# Changing a nanobody against a RimJ/RimL acetyltransferase

The target is a RimJ/RimL family protein N-acetyltransferase from Bacillota.

Target sequence: MDIRYRKVKKEDGYEWYTLLDSVWRVAYSEIFPKELFDARDYAREDRARGFTEEKFLGERKIAYVAECEEKIVGLMFGSLDSDYEYFKNDFADLVALYVYPEYQGMGIGTALRDIFVDWAKGKNSKQMVIGVLKDNTKARKVYESWGGKLSEYEHEFVQMNVGYPEVFYTFEI

Starting nanobody, numbered sequentially rather than by an antibody scheme: QVQLQESGGGLVQPGGSLRLSCAASGSFSSNAVRGWYRQPPGKQREWVATIFGSGSTDYADSVKGRFAISRDNAKNTVYLQMNDLKPEDTAVYYCNAYNIIDFSWGQGTQVTVSS

Backbone model:
């Protein structure tokens, strides 16, 4: 199986959101209500029309996809400028890392993480952070296996007027 | 993460008008895509209108010519002007905002069109 990793381009918008929304439905099916996933699916074409690579490929942001046989099967997005004030200015933020379920366990997530880490090191970052829903036990185990340290900071992630706890793992890099 | 707050809903007679507002706080850029959706009683949420970062707009066929979406970047607020309201426009109206990763809904505001 031959996996290629490349920077995003503006034509990727529909595949990007298809992957994102599909993995959300699978990963968070026991956390979020079905109505959330249906609403995201319905909005996909509108979001794809707004997709622009210039938001992903600036000096302070990075976006990559993993391709298998010309299909996008994994995505990564990161920023040197975390949206979380607690981590602002000191942590490179690995904002999104998603792989289709049928492609998990093949090292794709690790490869995308490594691309982010190498990029962040090149920008002189000494630490990185990954946010995760507190109840997403599967993802939390992965970040712990990577050597992540659970931060004391928690955030309330609000969807459809319901708050969900978000926790954070930090890494020295 | 963006927090969205809707206002302007209420009870109105057929043929009347309402203006909905959606104020955003948080880290979204001024060119984030913003939109309005609605959920009629007992039905699925449906798309109403979108305003893109460029300022261009798009509307569902059922509201074209009656509804207008606009934005005020200084106030980080998006509006939905609703004219010639009909009973079938009765719904909870939700605004949203999104970029490459983030996607947020507001709490919803009730619009009821009834004689």
């Amino acid at each position: 199986m031959d996996i290629r990793y490349r920077k995003v381009k503006k034509e990727d918008g529909y595949e990007w959101y298809t992957l994102l929304d599909s993995v959300w439905r699978v990963a968070y099916s026991e956390i979020f209500p079905k109505e959330l996933f249906d609403a995201r699916d319905y909005a996909r074409e509108d979001r794809a029309r707004g997709f622009t690579e210039e938001k992903f490929l600036g000096e302070r942001k990075i976006a990559y996809v993993a391709e298998c046989e010309e299909k996008i099967v994994g995505l990564m997005f990161g920023s040197l400028d975390s949206d979380y004030e607690y981590f602002k200015n000191d942590f490179a933020d690995l904002v999104a890392l998603y792989v289709y379920p049928e492609y998990q366990g093949m090292g794709i997530g690790t490869a995308l993480r490594d691309i982010f880490v190498d990029w962040a090191k090149g920008k002189n970052s000494k630490q990185m952070v990954i946010g995760v829903l507190k109840d997403n036990t599967k993802a939390r185990k992965v970040y712990e296996s990577w050597g992540g340290k659970l931060s004391e900071y928690e955030h309330e992630f609000v969807q459809m007027n319901v708050g969900y706890p978000e926790v954070f793992y930090t890494f020295e890099i | 993460q963006v927090q969205l707050q809707e206002s302007g809903g209420g009870l109105v007679q057929p043929g009347g008008s309402l203006r909905l507002s959606c104020a955003a706080s948080g880290s979204f850029s001024s060119n984030a895509v913003r939109g309005w959706y609605r959920q009629p009683p007992g039905k699925q949420r449906e798309w109403v209108a979108t305003i893109f970062g460029s300022g261009s707009t798009d509307y569902a066929d059922s509201v074209k010519g009656r509804f207008a979406i606009s934005r005020d970047n200084a106030k980080n607020t998006v509006y939905l002007q609703m004219n010639d309201l009909k009973p079938e426009d009765t719904a909870v109206y939700y605004c949203n905002a999104y970029n490459i990763i983030d996607f947020s809904w507001g709490q919803g505001t009730q619009v009821t069109v009834s004689s």

All structures and binding effects described here are computed, not measured.

## Val33→Asp and Asn99→Asp

The binder's Val33, in CDR1, grazes target Gly50, and Asn99, in CDR3, makes a backbone hydrogen bond with target Tyr17. With aspartate at both positions, the modelled interface improves, and both changes are kept. Asp33 forms a salt bridge with target Lys55, while Asp99 only brushes Tyr17 and Lys55. The charge pair is a plausible cause, although the changes are not separated here.

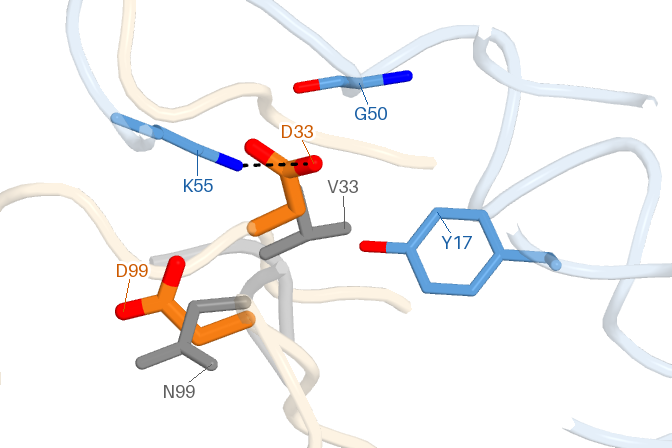
Val33→Asp and Asn99→Asp, with old side chains in gray, new ones in orange, and target Tyr17, Gly50 and Lys55 in blue. The close-ups each come from a single predicted structure, whose polar contacts are dashed; the text counts only contacts that most of the models share.

## Asp33→Ser

Serine replaces the aspartate paired with target Lys55. This variant ranks lower than the best design so far, so Asp33 stays. Ser33 hardly reaches the lysine, which supports the inference that the salt bridge is useful.

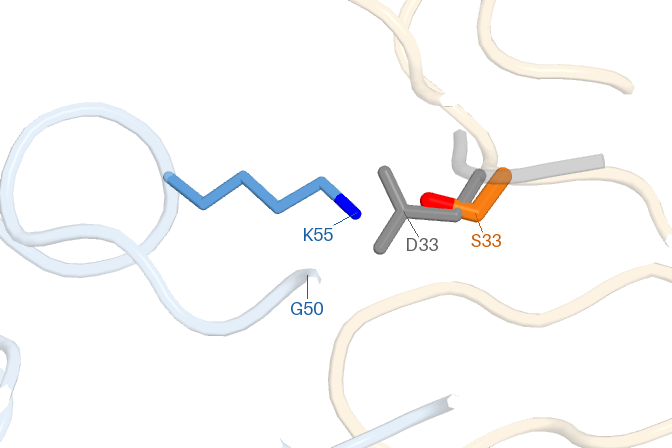
Asp33→Ser beside target Gly50 and Lys55.

## Tyr98→Asn and Ile101→Glu

In CDR3, binder Tyr98 lies against target Asp46 and Arg47 and hydrogen-bonds to Asp46, while Ile101 touches target Leu20. Together the changes are predicted to be neutral, and neither is kept. Asn98 hydrogen-bonds to target Arg47 and Lys55. Glu101 touches target Leu20 and Trp24 and bonds to Arg40 and the target's own Tyr98. These polar contacts may offset the lost bonds to Asp46.

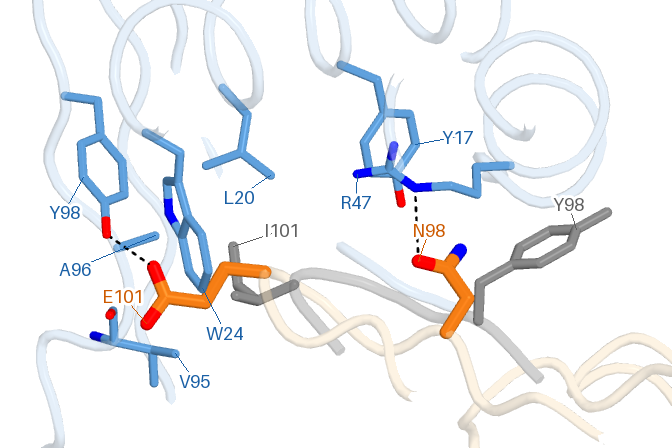
Tyr98→Asn and Ile101→Glu among target residues including Leu20, Trp24, Arg47 and Tyr98.

## Thr50→Tyr

Thr50, in CDR2, both touches and hydrogen-bonds to Asp46 on a target helix. Tyrosine is expected to reduce affinity and is not adopted. Its ring still meets Asp46, but the hydrogen bond disappears, suggesting that the shorter threonine holds its hydroxyl at a more suitable distance.

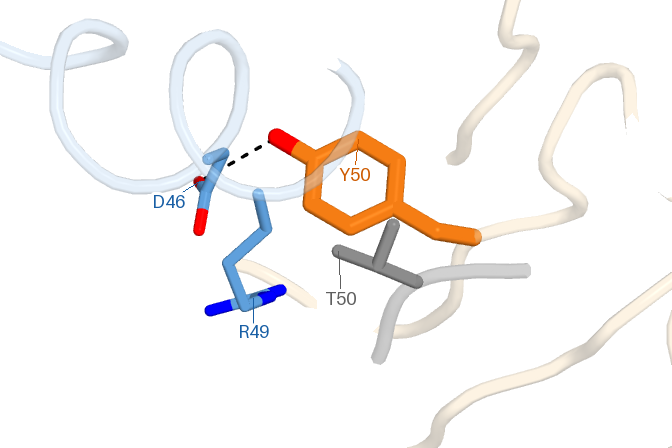
Thr50→Tyr beside target Asp46 and Arg49.

## Phe52→Pro and Phe103→Asn

Phe52, in CDR2, rests on target Arg49 and Gly50, and Phe103, in CDR3, covers target Ala39, Arg40, Ala43 and Arg47. The variant ranks far lower and is dropped. No reliable binding arrangement emerges, so its contacts cannot be read. Proline may distort CDR2, or asparagine may be too polar for the helical patch.

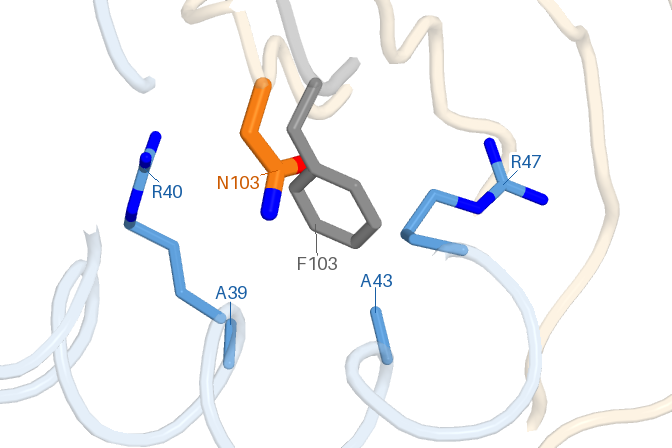
Phe103→Asn with target Ala39, Arg40, Ala43 and Arg47.

## Phe103→Leu

The same phenylalanine, spanning the target's two alanines and two arginines, now becomes leucine. The change is predicted to be beneficial and is carried forward. Leu103 retains target Arg40, Ala43 and Arg47 but leaves Ala39, and the binder's framework Tyr37 gains contact with Ala43. A smaller hydrophobic group may fit more comfortably between the arginines, whose hydrocarbon stems offer nonpolar surface.

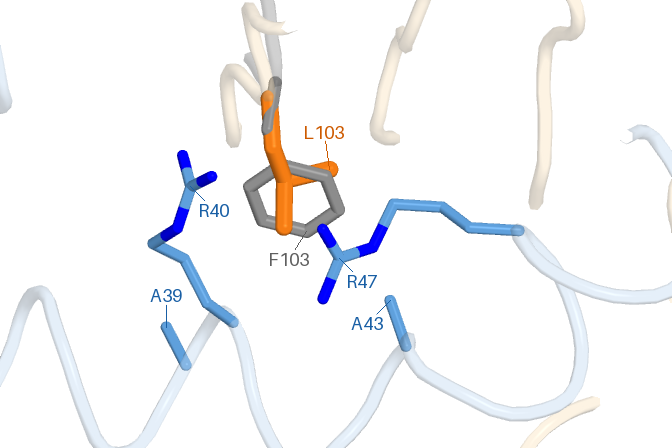
Phe103→Leu with target Ala39, Arg40, Ala43 and Arg47.

## Ser54→Asp and Ile100→Leu

Ser54, in CDR2, has no persistent target contact. Ile100, in CDR3, sits against target Lys55, Phe56 and Phe77, with a backbone hydrogen bond to Tyr17. Predicted binding is essentially unchanged, and the best design so far stands. Leu100 reproduces those contacts and Asp54 finds no partner, consistent with a neutral exchange, although binder Ile101 loses a backbone bond to target Arg40.

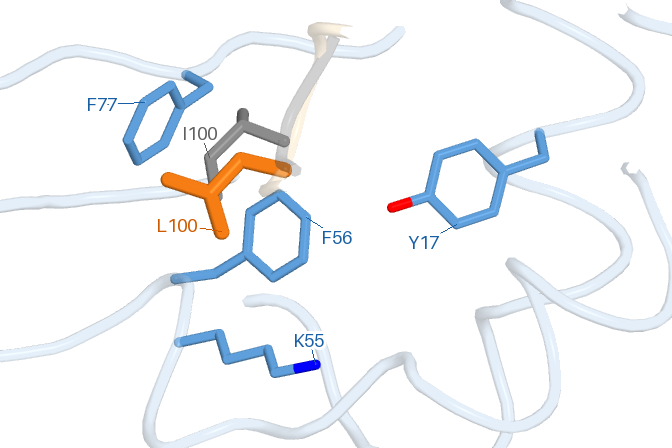
Ile100→Leu with target Tyr17, Lys55, Phe56 and Phe77.

## Asp99→Glu and Ile101→Trp

Asp99 lightly touches target Tyr17 and Lys55, while Ile101 contacts target Leu20 and Ala96 and makes a backbone bond to Arg40. When both are enlarged, the modelled interface deteriorates, so neither change is kept. Trp101 meets target Phe77 and Val95 instead of Leu20 and Ala96, and neither Glu99 nor binder Ile100 contacts Lys55. The added bulk may displace the loop.

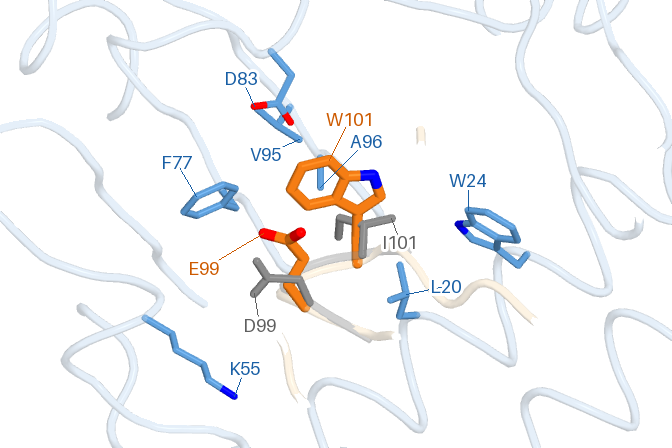
Asp99→Glu and Ile101→Trp among target residues including Leu20, Lys55, Phe77, Val95 and Ala96.

## Phe52→Ala, Ser54→Asp, Ile100→Leu and Ile101→Val

The earlier changes at 54 and 100 return alongside smaller replacements for Phe52, which touches target Arg49 and Gly50, and Ile101, which touches target Leu20 and Ala96. The combination is expected to enhance affinity and becomes the best design so far.

Val101 nestles against target Phe77, Val95 and Ala96, all on strands. Leu100 adds target Phe51 and switches its backbone bond from Tyr17 to Trp16. Ala52 and Asp54 make no lasting contact. Better seating of CDR3 is a likely explanation, but no single change can be credited.

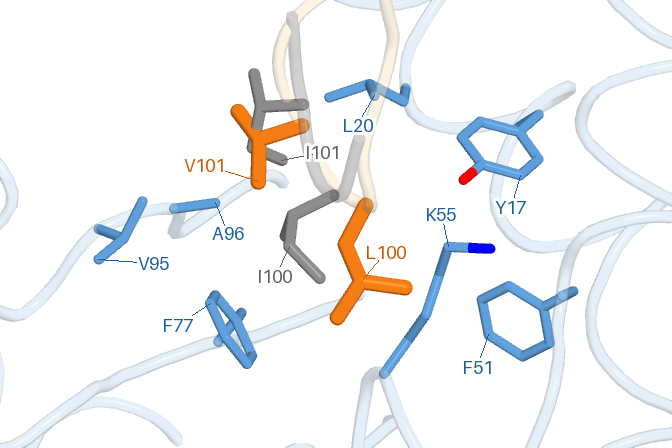
Ile100→Leu and Ile101→Val among target residues including Phe51, Phe77, Val95 and Ala96.

## Val101→Ile and Leu103→Phe

Two starting residues return, replacing Val101, against target Phe77, Val95 and Ala96, and Leu103, against target Arg40 and Arg47. This is predicted to impair binding severely, and the variant is discarded. Ile101 touches target Trp16 and Ala96 but misses Phe77 and Val95, while Phe103 adds target Ala43. Backbone bonds at binder positions 99 and 100 break or shift, suggesting that the larger pair unseats the loop.

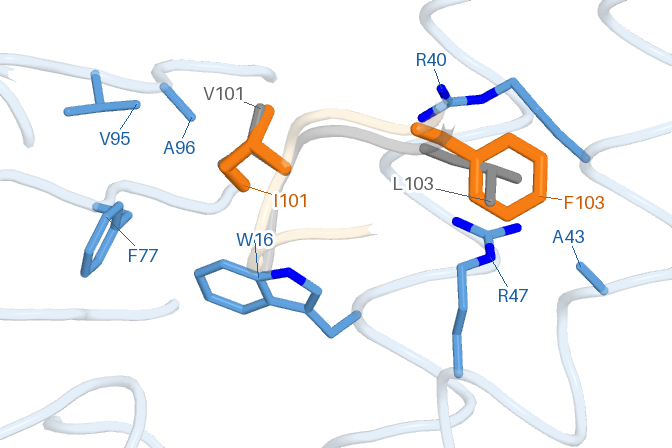
Val101→Ile and Leu103→Phe among target residues including Trp16, Arg40, Arg47, Phe77 and Val95.

## Tyr98→Thr

Binder Tyr98 hydrogen-bonds to both the backbone and side chain of target Asp46 and leans on Arg47. The threonine variant ranks lower, so tyrosine remains. Thr98 keeps only the Arg47 contact, and binder Leu100 loses target Phe51. Threonine probably lacks the reach to deliver its hydroxyl to Asp46, and it forms no substitute bonds.

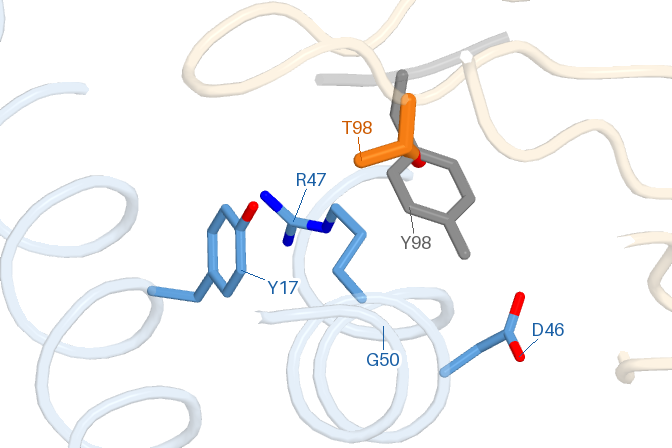
Tyr98→Thr with target Tyr17, Asp46, Arg47 and Gly50.

## Ser27→Asn, Tyr98→Phe, Leu100→Ser and Leu103→Phe

Ser27, in CDR1, bonds to the backbone of target Asp83, and Tyr98 to target Asp46. Leu100 contacts target Phe51, Lys55, Phe56 and Phe77, and Leu103 target Arg40 and Arg47. The set is predicted to be strongly deleterious and is rejected. Asn27 preserves its bond and Phe103 adds target Ala43, but Phe98 loses Asp46, and Ser100 loses Phe51 and Lys55. Both the missing hydroxyl and the reduced nonpolar surface may contribute.

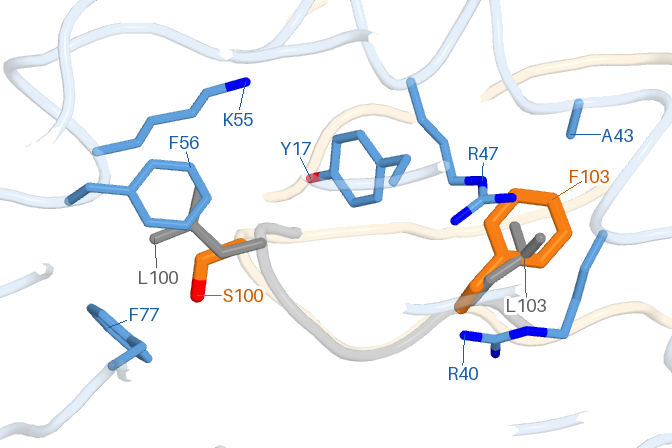
Leu100→Ser and Leu103→Phe among target residues including Arg40, Arg47, Lys55, Phe56 and Phe77.

## Asn31→Arg, Asn96→Gly, Leu100→Lys and Leu103→Phe

Asn31, in CDR1, skims target Lys55, and Asn96, in CDR3, skims target Ala43. Leu100 occupies the target's phenylalanine cluster and Leu103 its arginine patch. The modelled interface deteriorates sharply, and nothing is retained. Arg31 and Gly96 have no stable partners, Phe103 adds target Ala39 and Ala43, and Lys100 keeps only Phe77 of the cluster. A charge among aromatic rings is probably costly, though its effect is not isolated.

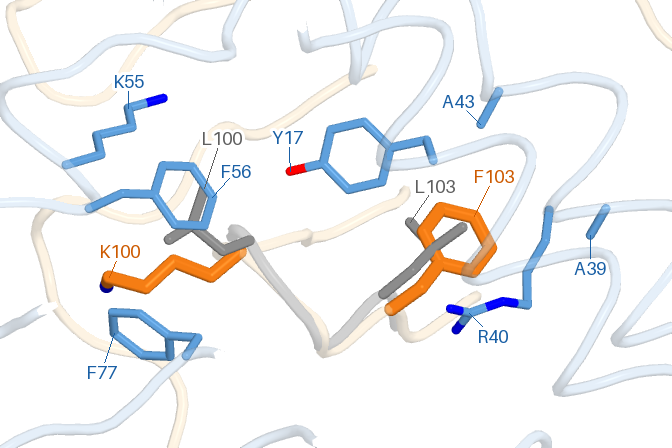
Leu100→Lys and Leu103→Phe among target residues including Arg40, Ala43, Lys55, Phe56 and Phe77.

## Ala32→Thr and Arg34→Phe

These CDR1 residues flank binder Asp33, and neither consistently touches the target. Changing both is predicted to improve binding, and the pair is carried forward. Thr32 and Phe34 also stay out of contact, while binder Asn31 settles against target Lys55 and Ser27 loses its bond to target Asp83. The contacts do not clearly explain the gain, which may reflect altered loop shape.

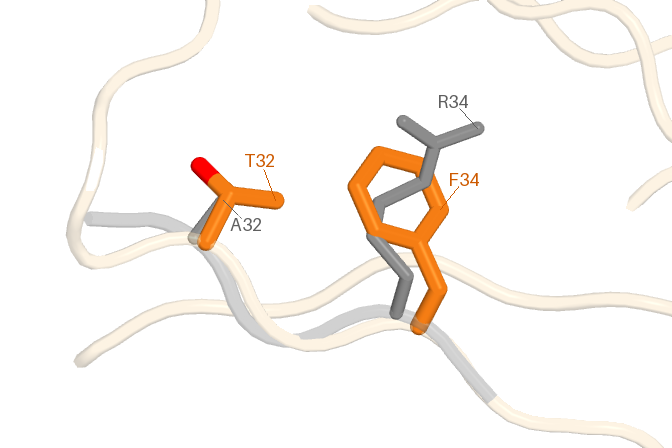
Ala32→Thr and Arg34→Phe, with no target residue near enough to be drawn.

## Asn96→Asp, Tyr98→His, Asp99→Asn and Val101→Ser

Within CDR3, Asn96 grazes target Ala43, Tyr98 bonds to target Asp46, and Asp99 makes a backbone bond to target Tyr17. Val101 meets target Phe77, Val95 and Ala96. The variant ranks much lower and is set aside. Asp96 has no lasting contact, His98 and Asn99 lose those bonds, and Ser101 has only a backbone bond to target Arg40. The loss of polar anchors and nonpolar contact together probably accounts for the decline.

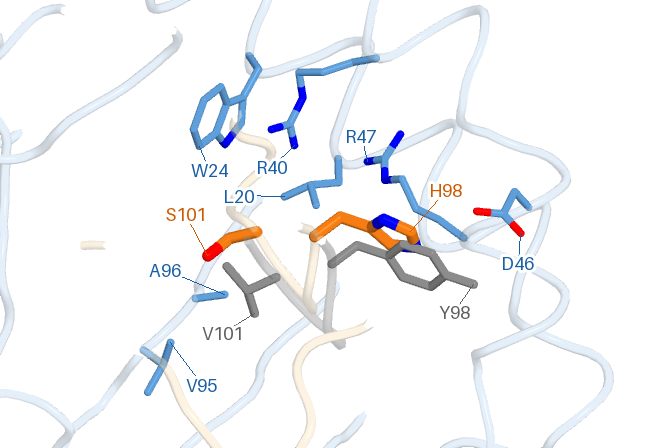
Tyr98→His and Val101→Ser among target residues including Arg40, Asp46, Arg47, Val95 and Ala96.

## Phe28→Val, Asn31→Asp, Asp33→Ser and Leu103→Phe

Phe28, in CDR1, has no regular target partner. Asn31 bonds to the backbone of target Glu54, Asp33 pairs with target Lys55, and Leu103 covers target Arg40, Ala43 and Arg47. These changes are expected to reduce affinity and are not kept.

Val28 stays out of contact, and Phe103 has the same partners as leucine. Asp31 gains a salt bridge with target Lys61 but approaches the like-charged Glu54. Ser33 replaces the Lys55 salt bridge with hydrogen bonds to target Gly50 and Lys55. Repulsion may add to the penalties seen separately for Ser33 and Phe103.

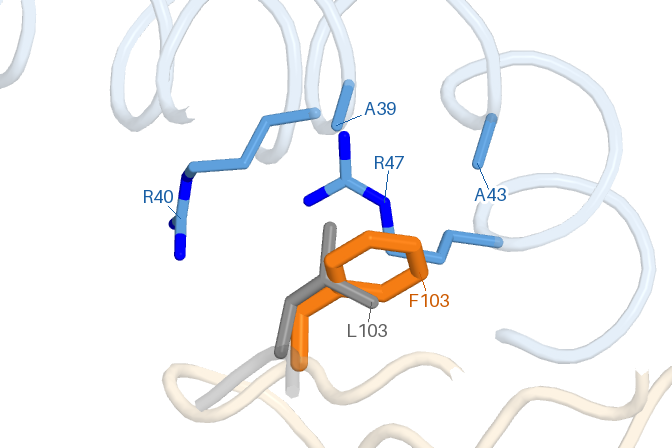
Leu103→Phe with target Ala39, Arg40, Ala43 and Arg47.

## The resulting design

The best design overall is the variant that introduces Ala32→Thr and Arg34→Phe. It also carries Val33→Asp, Phe52→Ala, Ser54→Asp, Asn99→Asp, Ile100→Leu, Ile101→Val and Phe103→Leu. It ranks far higher than the starting nanobody, and its interface is predicted with confidence.

Final sequence: QVQLQESGGGLVQPGGSLRLSCAASGSFSSNTDFGWYRQPPGKQREWVATIAGDGSTDYADSVKGRFAISRDNAKNTVYLQMNDLKPEDTAVYYCNAYDLVDLSWGQGTQVTVSS

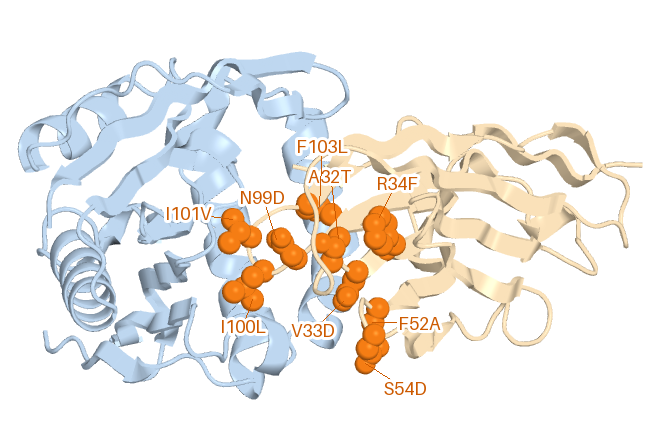
The whole final complex, with the target in pale blue, the binder in pale orange and side chains that differ from the start as orange spheres.

## What this target wants from a binder

The predictions favor hydrophobic side chains of moderate size in CDR3. Leucine at 100 fits against target Trp16, Phe51, Lys55 and Phe77, valine at 101 against target Phe77, Val95 and Ala96, and leucine at 103 against target Arg40, Ala43 and Arg47. Of these preferences, only leucine over phenylalanine at 103 is tested alone.

Around this core, they favor well-placed polar groups: binder Asp33 to pair with target Lys55, and binder Thr50 and Tyr98 to hydrogen-bond to target Asp46. Asn98 with Glu101 is a comparable alternative in an earlier background. Thr32 with Phe34 appears to help indirectly, and an aromatic residue at 52 is not required.

The predictions disfavor removing the charge at 33 or giving up the bonds to target Asp46 without replacement. Variants with serine or lysine at 100, tryptophan or serine at 101, or proline at 52 with asparagine at 103 also rank lower, although each of these changes is seen only in combination.